Q: What surface does this nanobody cover on its target, 5-carboxymethyl-2-hydroxymuconate isomerase from Pseudomonadota?

A: Mostly loops, with a little helix and strand. They present prolines, other nonpolar side chains, exposed backbone and several charges. Every structure and binding effect described here is computed rather than measured.

Q: The target sequence is: MPHLIIEYSPGLFQPDDLAPTLAEANAALVASGAIQKEADLKSRMIALDTIRVGTEDALRGFVYAQLRVLPGRSEETRAAMTACVADVLRKRCGRPPGMQVQLSVEIVEMERASYVKEVL

The starting binder is: QVKLQESGGGLVQPGGSLRLSCASSVPNFKNSSMGWYRQAPGKQRELVAGIGPDGKLDYADSVKGRFTISRDDAKNTVFLQMNSLTTEDTAVYYCNANTLSRGNLRNYWGQGTQVTVSS

Predicted complex (target, then binder):
């Protein structure tokens, strides 16, 4: 039941890059073997309007991805999932000259008892 | 309202030159990361050249040695000198700015200027 949520600072992805980024990220996750049913992987990119990194007035941005999955995967499998998403974002994320860009990806385990999933 | 306004596009023959300008009212221009992007019909928008506040430069491989990005911080203007133009340089060219506004990162785009390289 995975959800991939990618948040990024203004200017790090162009509109035309969003769909290919999601396609590549989903394909990498499915190819990793960590996704039981490919159609359950729901992914999105969220352009952020207002961001700040730290307390200095410095040109800094970030791309952050959260994979929300149900419990039960090994530590090794979770690490492989975050690594493959990180590889896609590292490849595709913009690097404006003079801007420090931070990349982070993490797993967040969802509570099974309070998760509802169905096809409407 | 913050604006980026490109100028200097037009029709030019192969081998010719053009100079693009982007007049900017972005806050904190001298500490901004400025760039030129282009988009040809049916293609993705791509970085052409970028210039940071400390003079760091970035050029697409396809334009190295032919194009030069520069900035005038006193006039809040960024330039792209385009030499030895070919038909493959035909595109809409966009100015882009990454800058701080009250400590928050903002990104701005211009409306674009058409460059057409044709006999």

How do they meet?

A: Numbering runs sequentially along each chain, without an antibody scheme. The binder's CDR3 loop lies across target Pro10, Gly11, Asp49 to Arg52, Asp57, Ala58, Pro96 and Met99. CDR1 reaches target Pro97, CDR2 meets Leu59, and the framework touches Gln14 and Asp16. Each step makes swaps in the parent sequence, meaning the best design so far, and is judged against it.

Q: What happens to binding when the binder carries Ser32Asp + Gly103Lys?

A: It probably deteriorates sharply. Binder Gly103 made a backbone hydrogen bond to target Arg52. Lysine loses that bond and, although it forms a salt bridge with target Asp57, brings positive charge close to Arg52. That may be the cost, but Ser32Asp, still only grazing target Leu59, could contribute.

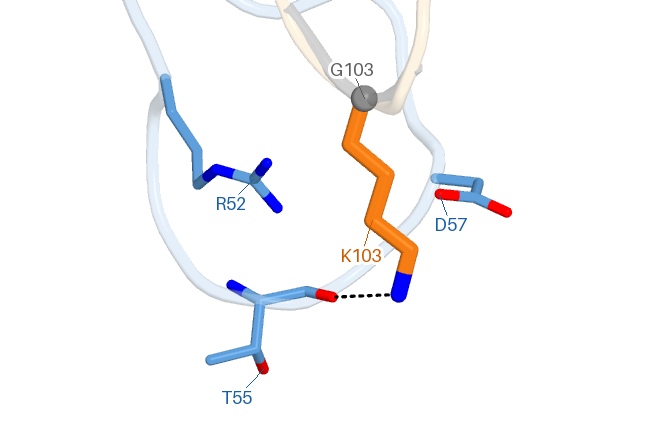
Gly103Lys, with the old side chain gray, the new one orange, and target Arg52, Thr55 and Asp57 blue. Only one of the repeated predictions is pictured each time, with dashes for its possible hydrogen bonds; the text goes by what most predictions agree on, which may be fewer bonds.

Q: Estimate whether Ser33Ile + Thr99Val improves, impairs or maintains binding.

A: It likely impairs it. Binder Ser33 hydrogen-bonded to the backbone of target Pro97; isoleucine instead rests against target Leu59 and Pro96 to Met99. Binder Val99 makes no lasting contact. The added packing may not repay the missing bond, though the swaps aren't separated.

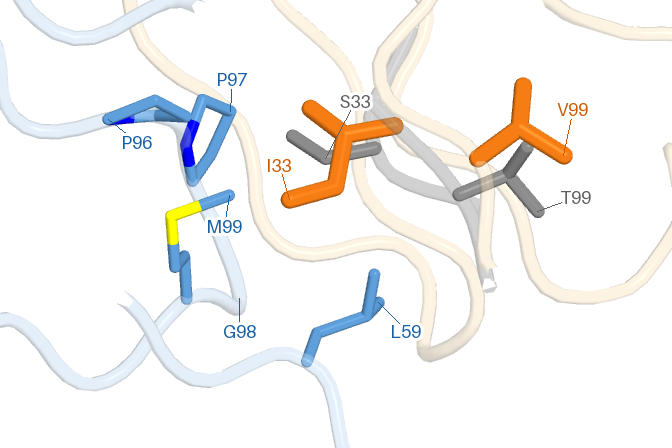
Ser33Ile + Thr99Val beside target Leu59 and Pro96 to Met99.

Q: Does the Gly50Asn + Gly103Gln variant bind less or more avidly than the parent sequence?

A: Far less avidly, by prediction. No reliable binding arrangement emerges, so there are no new contacts to interpret. Binder Gly50 lay near target Pro97 and Gly103 bonded to target Arg52; either site may lack room for a side chain.

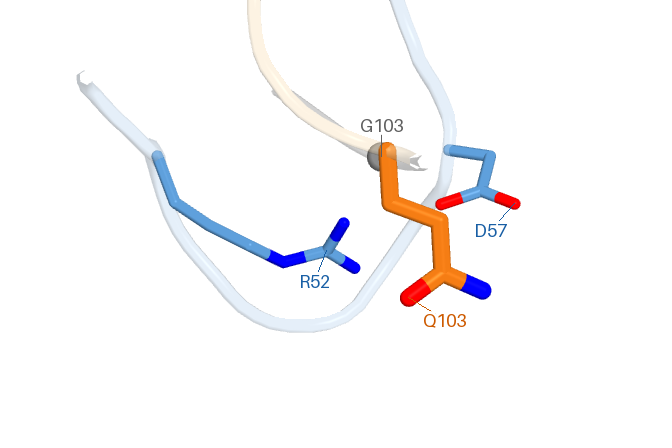
Gly103Gln with target Arg52 and Asp57.

Q: Characterise the effect of Pro53Leu.

A: Unfavourable: predicted binding suffers. Both residues lean on target Leu59. Elsewhere, some packing is gained while binder Asn98 leaves target Pro96, so the contacts give no clear explanation. Proline's rigid ring may help shape CDR2.

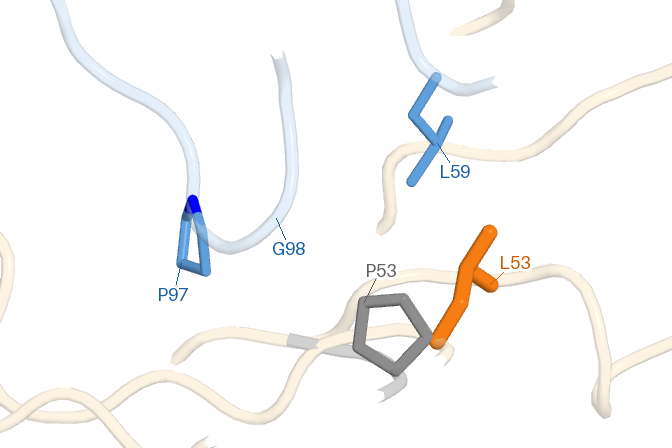
Pro53Leu with target Leu59, Pro97 and Gly98.

Q: What about Gly50Val? Is it worth it?

A: Probably not; binding is predicted to fall steeply. Binder Gly50 only brushed target Pro97, yet with valine the binder cannot be placed with confidence. This swap stands alone, suggesting that the position needs glycine's small size or backbone freedom.

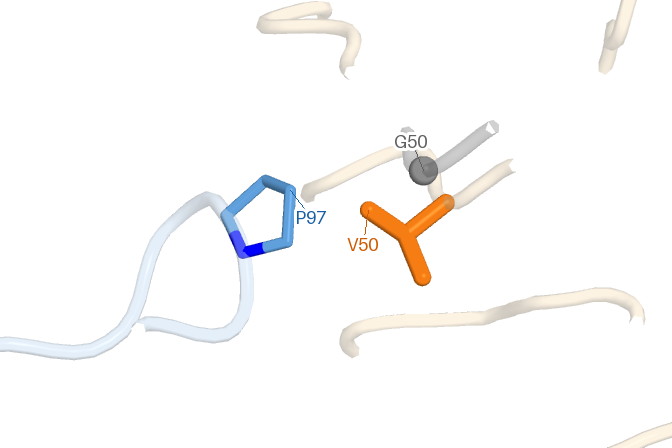
Gly50Val near target Pro97.

Q: Tell me if Ile51Phe + Asn107Ile compromises binding.

A: Yes, modelled binding is compromised. Binder position 51 still hardly reaches target Pro97, and 107 still sits against target Pro10 and Gly11. However, hydrogen bonds from binder Leu105 to target Ile51 and binder Arg106 to target Thr50 disappear, perhaps outweighing contacts gained elsewhere.

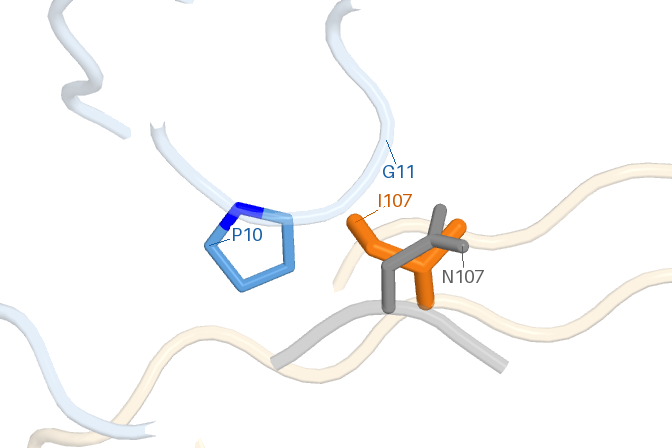
Asn107Ile beside target Pro10 and Gly11.

Q: What happens to binding with Asn107Glu?

A: It probably improves, and this becomes the parent sequence. Glutamate keeps asparagine's packing against target Pro10 and Gly11, with no salt bridge. Binder Arg45 gains packing and a backbone hydrogen bond with target Gln14, and binder Leu105 reaches Pro10. Some contacts go, including Leu105's backbone bond to target Ile51. The benefit may come from the interface settling differently.

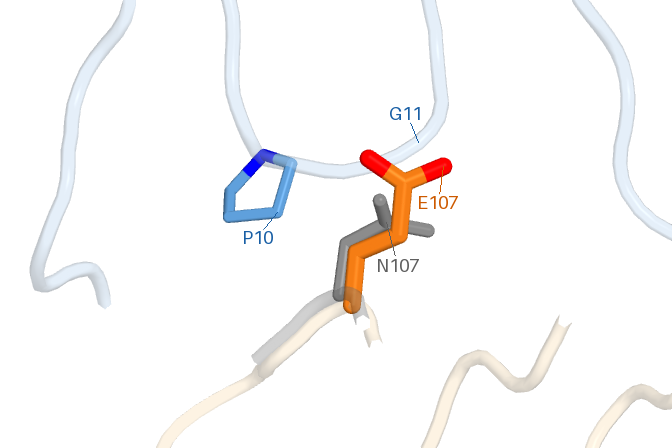
Asn107Glu beside target Pro10 and Gly11.

Q: Would Asn31Gly + Asn104Asp improve, impair or maintain binding?

A: It likely impairs it. Both binder positions stay marginal, 31 near target Leu59 and 104 near target Thr50 and Ile51. Binder Arg45 loses its backbone bond to target Gln14, but the local contacts explain little.

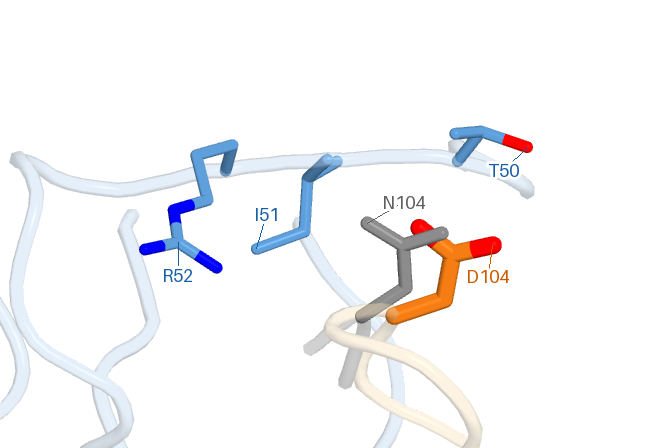
Asn104Asp with target Thr50, Ile51 and Arg52.

Q: Does Gly103Asn + Asn104Val bind less or more avidly than the parent sequence?

A: Less avidly, as modelled. Binder Val104 gains packing against target Thr50, but Asn103 gives up glycine's backbone bond to target Arg52. Glycine may allow a backbone shape that lysine, glutamine and asparagine disfavour, although each came with another swap.

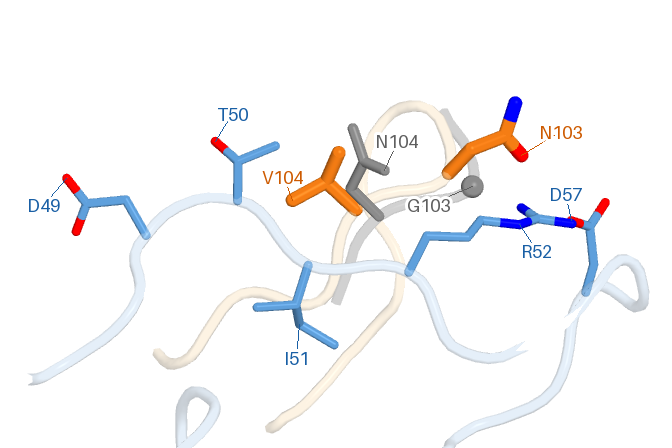
Gly103Asn + Asn104Val with target Asp49 to Arg52 and Asp57.

Q: How would you characterise Ser33Val + Leu105Gly?

A: Strongly unfavourable for predicted binding. Binder Leu105 nestled against target Pro10, Ile51 and Met99; glycine regains the backbone bond to Ile51 but has no side chain to cover that nonpolar patch. Binder Val33 adds packing but loses serine's bond to target Pro97. Either loss could matter.

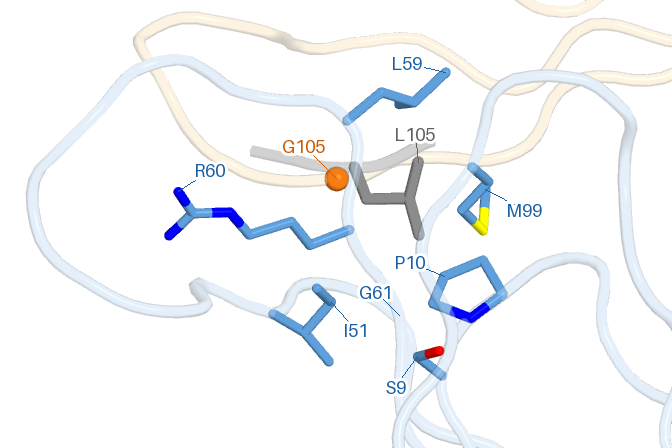
Leu105Gly amid target residues including Pro10, Ile51 and Met99.

Q: Is Leu105Arg + Glu107Tyr worth making?

A: Probably not; a large fall in binding is predicted. The modelled complex is too uncertain to read contacts from. Arginine would put a charge where leucine met nonpolar target residues, and tyrosine would add bulk by target Pro10 and Gly11. Both are plausible causes.

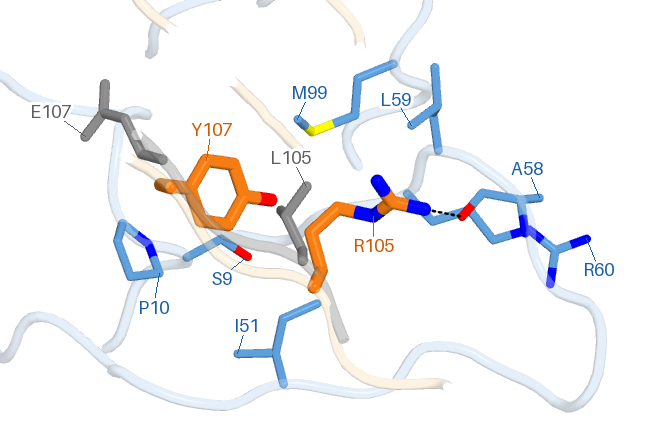
Leu105Arg + Glu107Tyr with target residues including Pro10, Ile51 and Met99.

Q: Tell me if Ser32Gly + Ser33Ala compromises binding.

A: Yes, severely, according to the prediction. Binder position 32 still just skims target Leu59. Ala33 lacks serine's hydroxyl and loses both the bond to target Pro97 and the packing against Pro96. Isoleucine and valine also lost that bond, which suggests it matters, though no step isolates it.

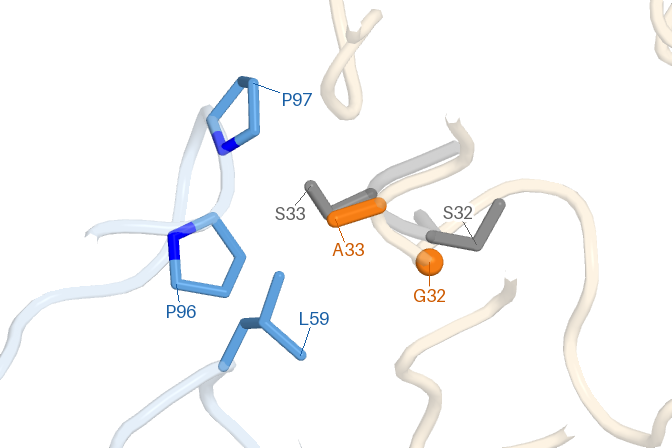
Ser32Gly + Ser33Ala with target Leu59, Pro96 and Pro97.

Q: What happens when the binder carries Asn104Thr + Leu105Phe?

A: Binding probably deteriorates greatly. Binder Thr104 stays peripheral, while Phe105 keeps leucine's partners and adds target Leu59. Meanwhile, binder Gln44 and Arg45 lose their hydrogen bonds to target Asp16 and Gln14, respectively. The larger ring may shift the binder enough to loosen its framework contacts.

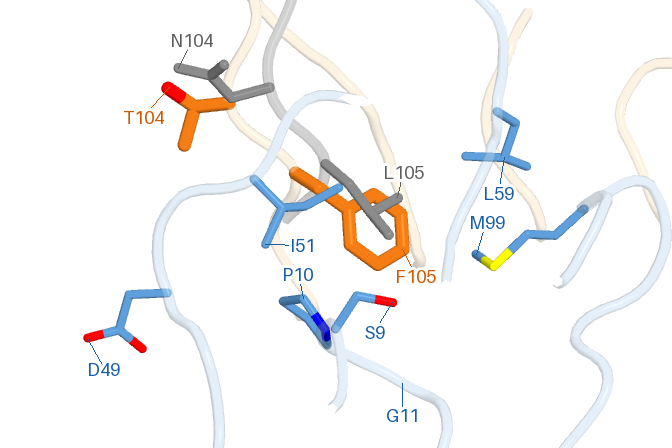
Asn104Thr + Leu105Phe with target residues including Pro10, Asp49, Ile51, Leu59 and Met99.

Q: Estimate whether Asn98Leu + Arg106Lys improves, impairs or maintains binding.

A: It likely improves it, and both swaps join Asn107Glu in the parent sequence. Binder Asn98 rested against target Met99; leucine also reaches Pro10, Gly11 and Pro96, a largely nonpolar surface that suits it. Binder position 106 makes only glancing contact before and after. Binder Leu105 recovers its backbone bond to target Ile51, although Arg45 loses its packing and backbone bond with target Gln14. Leu98 looks the likelier contributor, but the gain belongs to the pair.

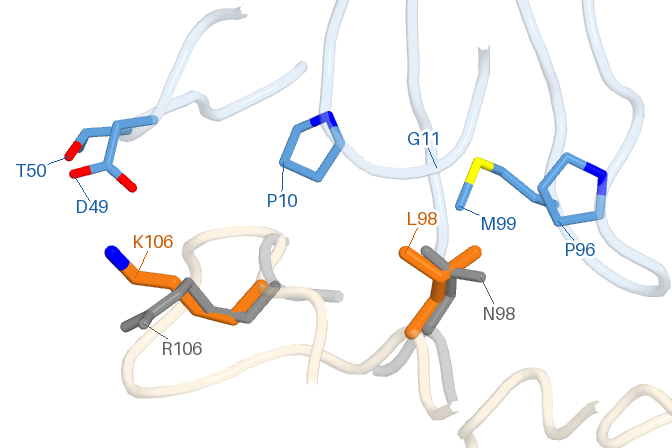
Asn98Leu + Arg106Lys with target Pro10, Gly11, Asp49, Thr50, Pro96 and Met99.

Q: Does Ser32Ala + Gly52Ala bind less or more avidly than that parent sequence?

A: It is expected to bind less avidly. Binder Ala32 loses serine's faint touch on target Leu59, while Ala52 presses against target Pro97, which glycine only brushed. Crowding is possible, but these contacts don't settle the cause.

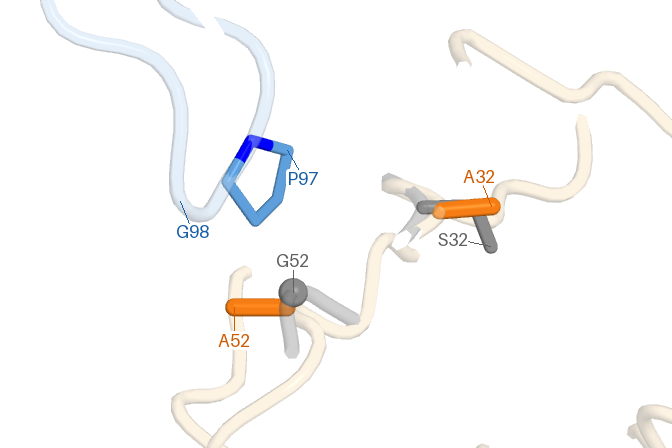
Ser32Ala + Gly52Ala with target Pro97 and Gly98.

Q: Characterise the effect of Asn104Glu.

A: Neutral: predicted binding is about the same, so the parent sequence stays. Like asparagine, glutamate scarcely meets target Thr50 and Ile51, which may be why it is tolerated.

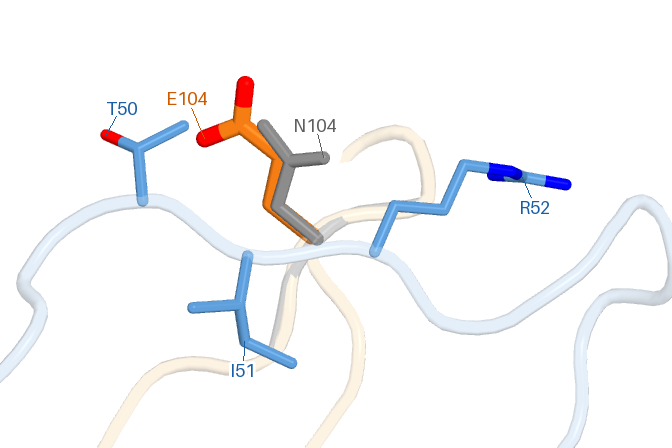
Asn104Glu with target Thr50, Ile51 and Arg52.

Q: Which design is best overall?

A: The one carrying Asn98Leu + Arg106Lys + Asn107Glu. It is predicted to bind far better than the start, with a confidently modelled interface.

Its sequence is: QVKLQESGGGLVQPGGSLRLSCASSVPNFKNSSMGWYRQAPGKQRELVAGIGPDGKLDYADSVKGRFTISRDDAKNTVFLQMNSLTTEDTAVYYCNALTLSRGNLKEYWGQGTQVTVSS

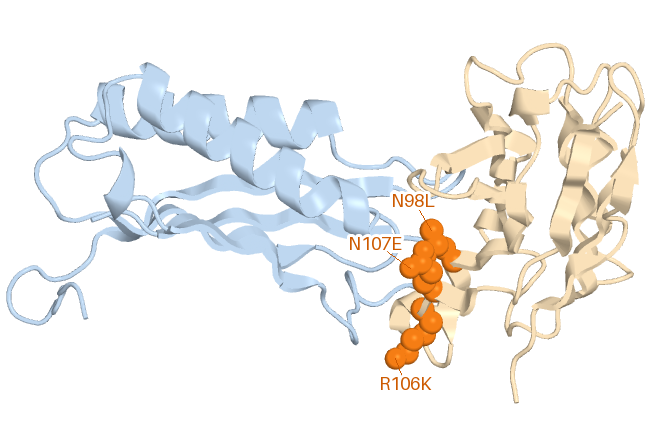
The whole final complex, with the target pale blue, the binder pale orange and the side chains that differ from the start as orange spheres.

Q: What does this target want from a binder?

A: The predictions favour medium-sized nonpolar side chains in CDR3: Leu98 against target Pro10, Gly11, Pro96 and Met99, Leu100 against target Asp57 and Ala58, and Leu105 against target Pro10, Ile51 and Met99. They also favour hydrogen bonds involving backbone, linking binder Ser33 to target Pro97, Gly103 to target Arg52, and Leu105 to target Ile51. In the binder's framework, Tyr37 and Arg45 meet target Gln14, and Gln44 meets target Asp16. Glutamate is preferred at binder position 107, and lysine is acceptable at 106.

On the binder, they argue against enlarging Gly50 or trading Pro53 for leucine. Less directly, the paired swaps argue against replacing Ser33 or Gly103, or making position 105 tiny, charged or aromatic. Extra contact alone is a poor guide, since several designs gain packing while their predicted binding falls.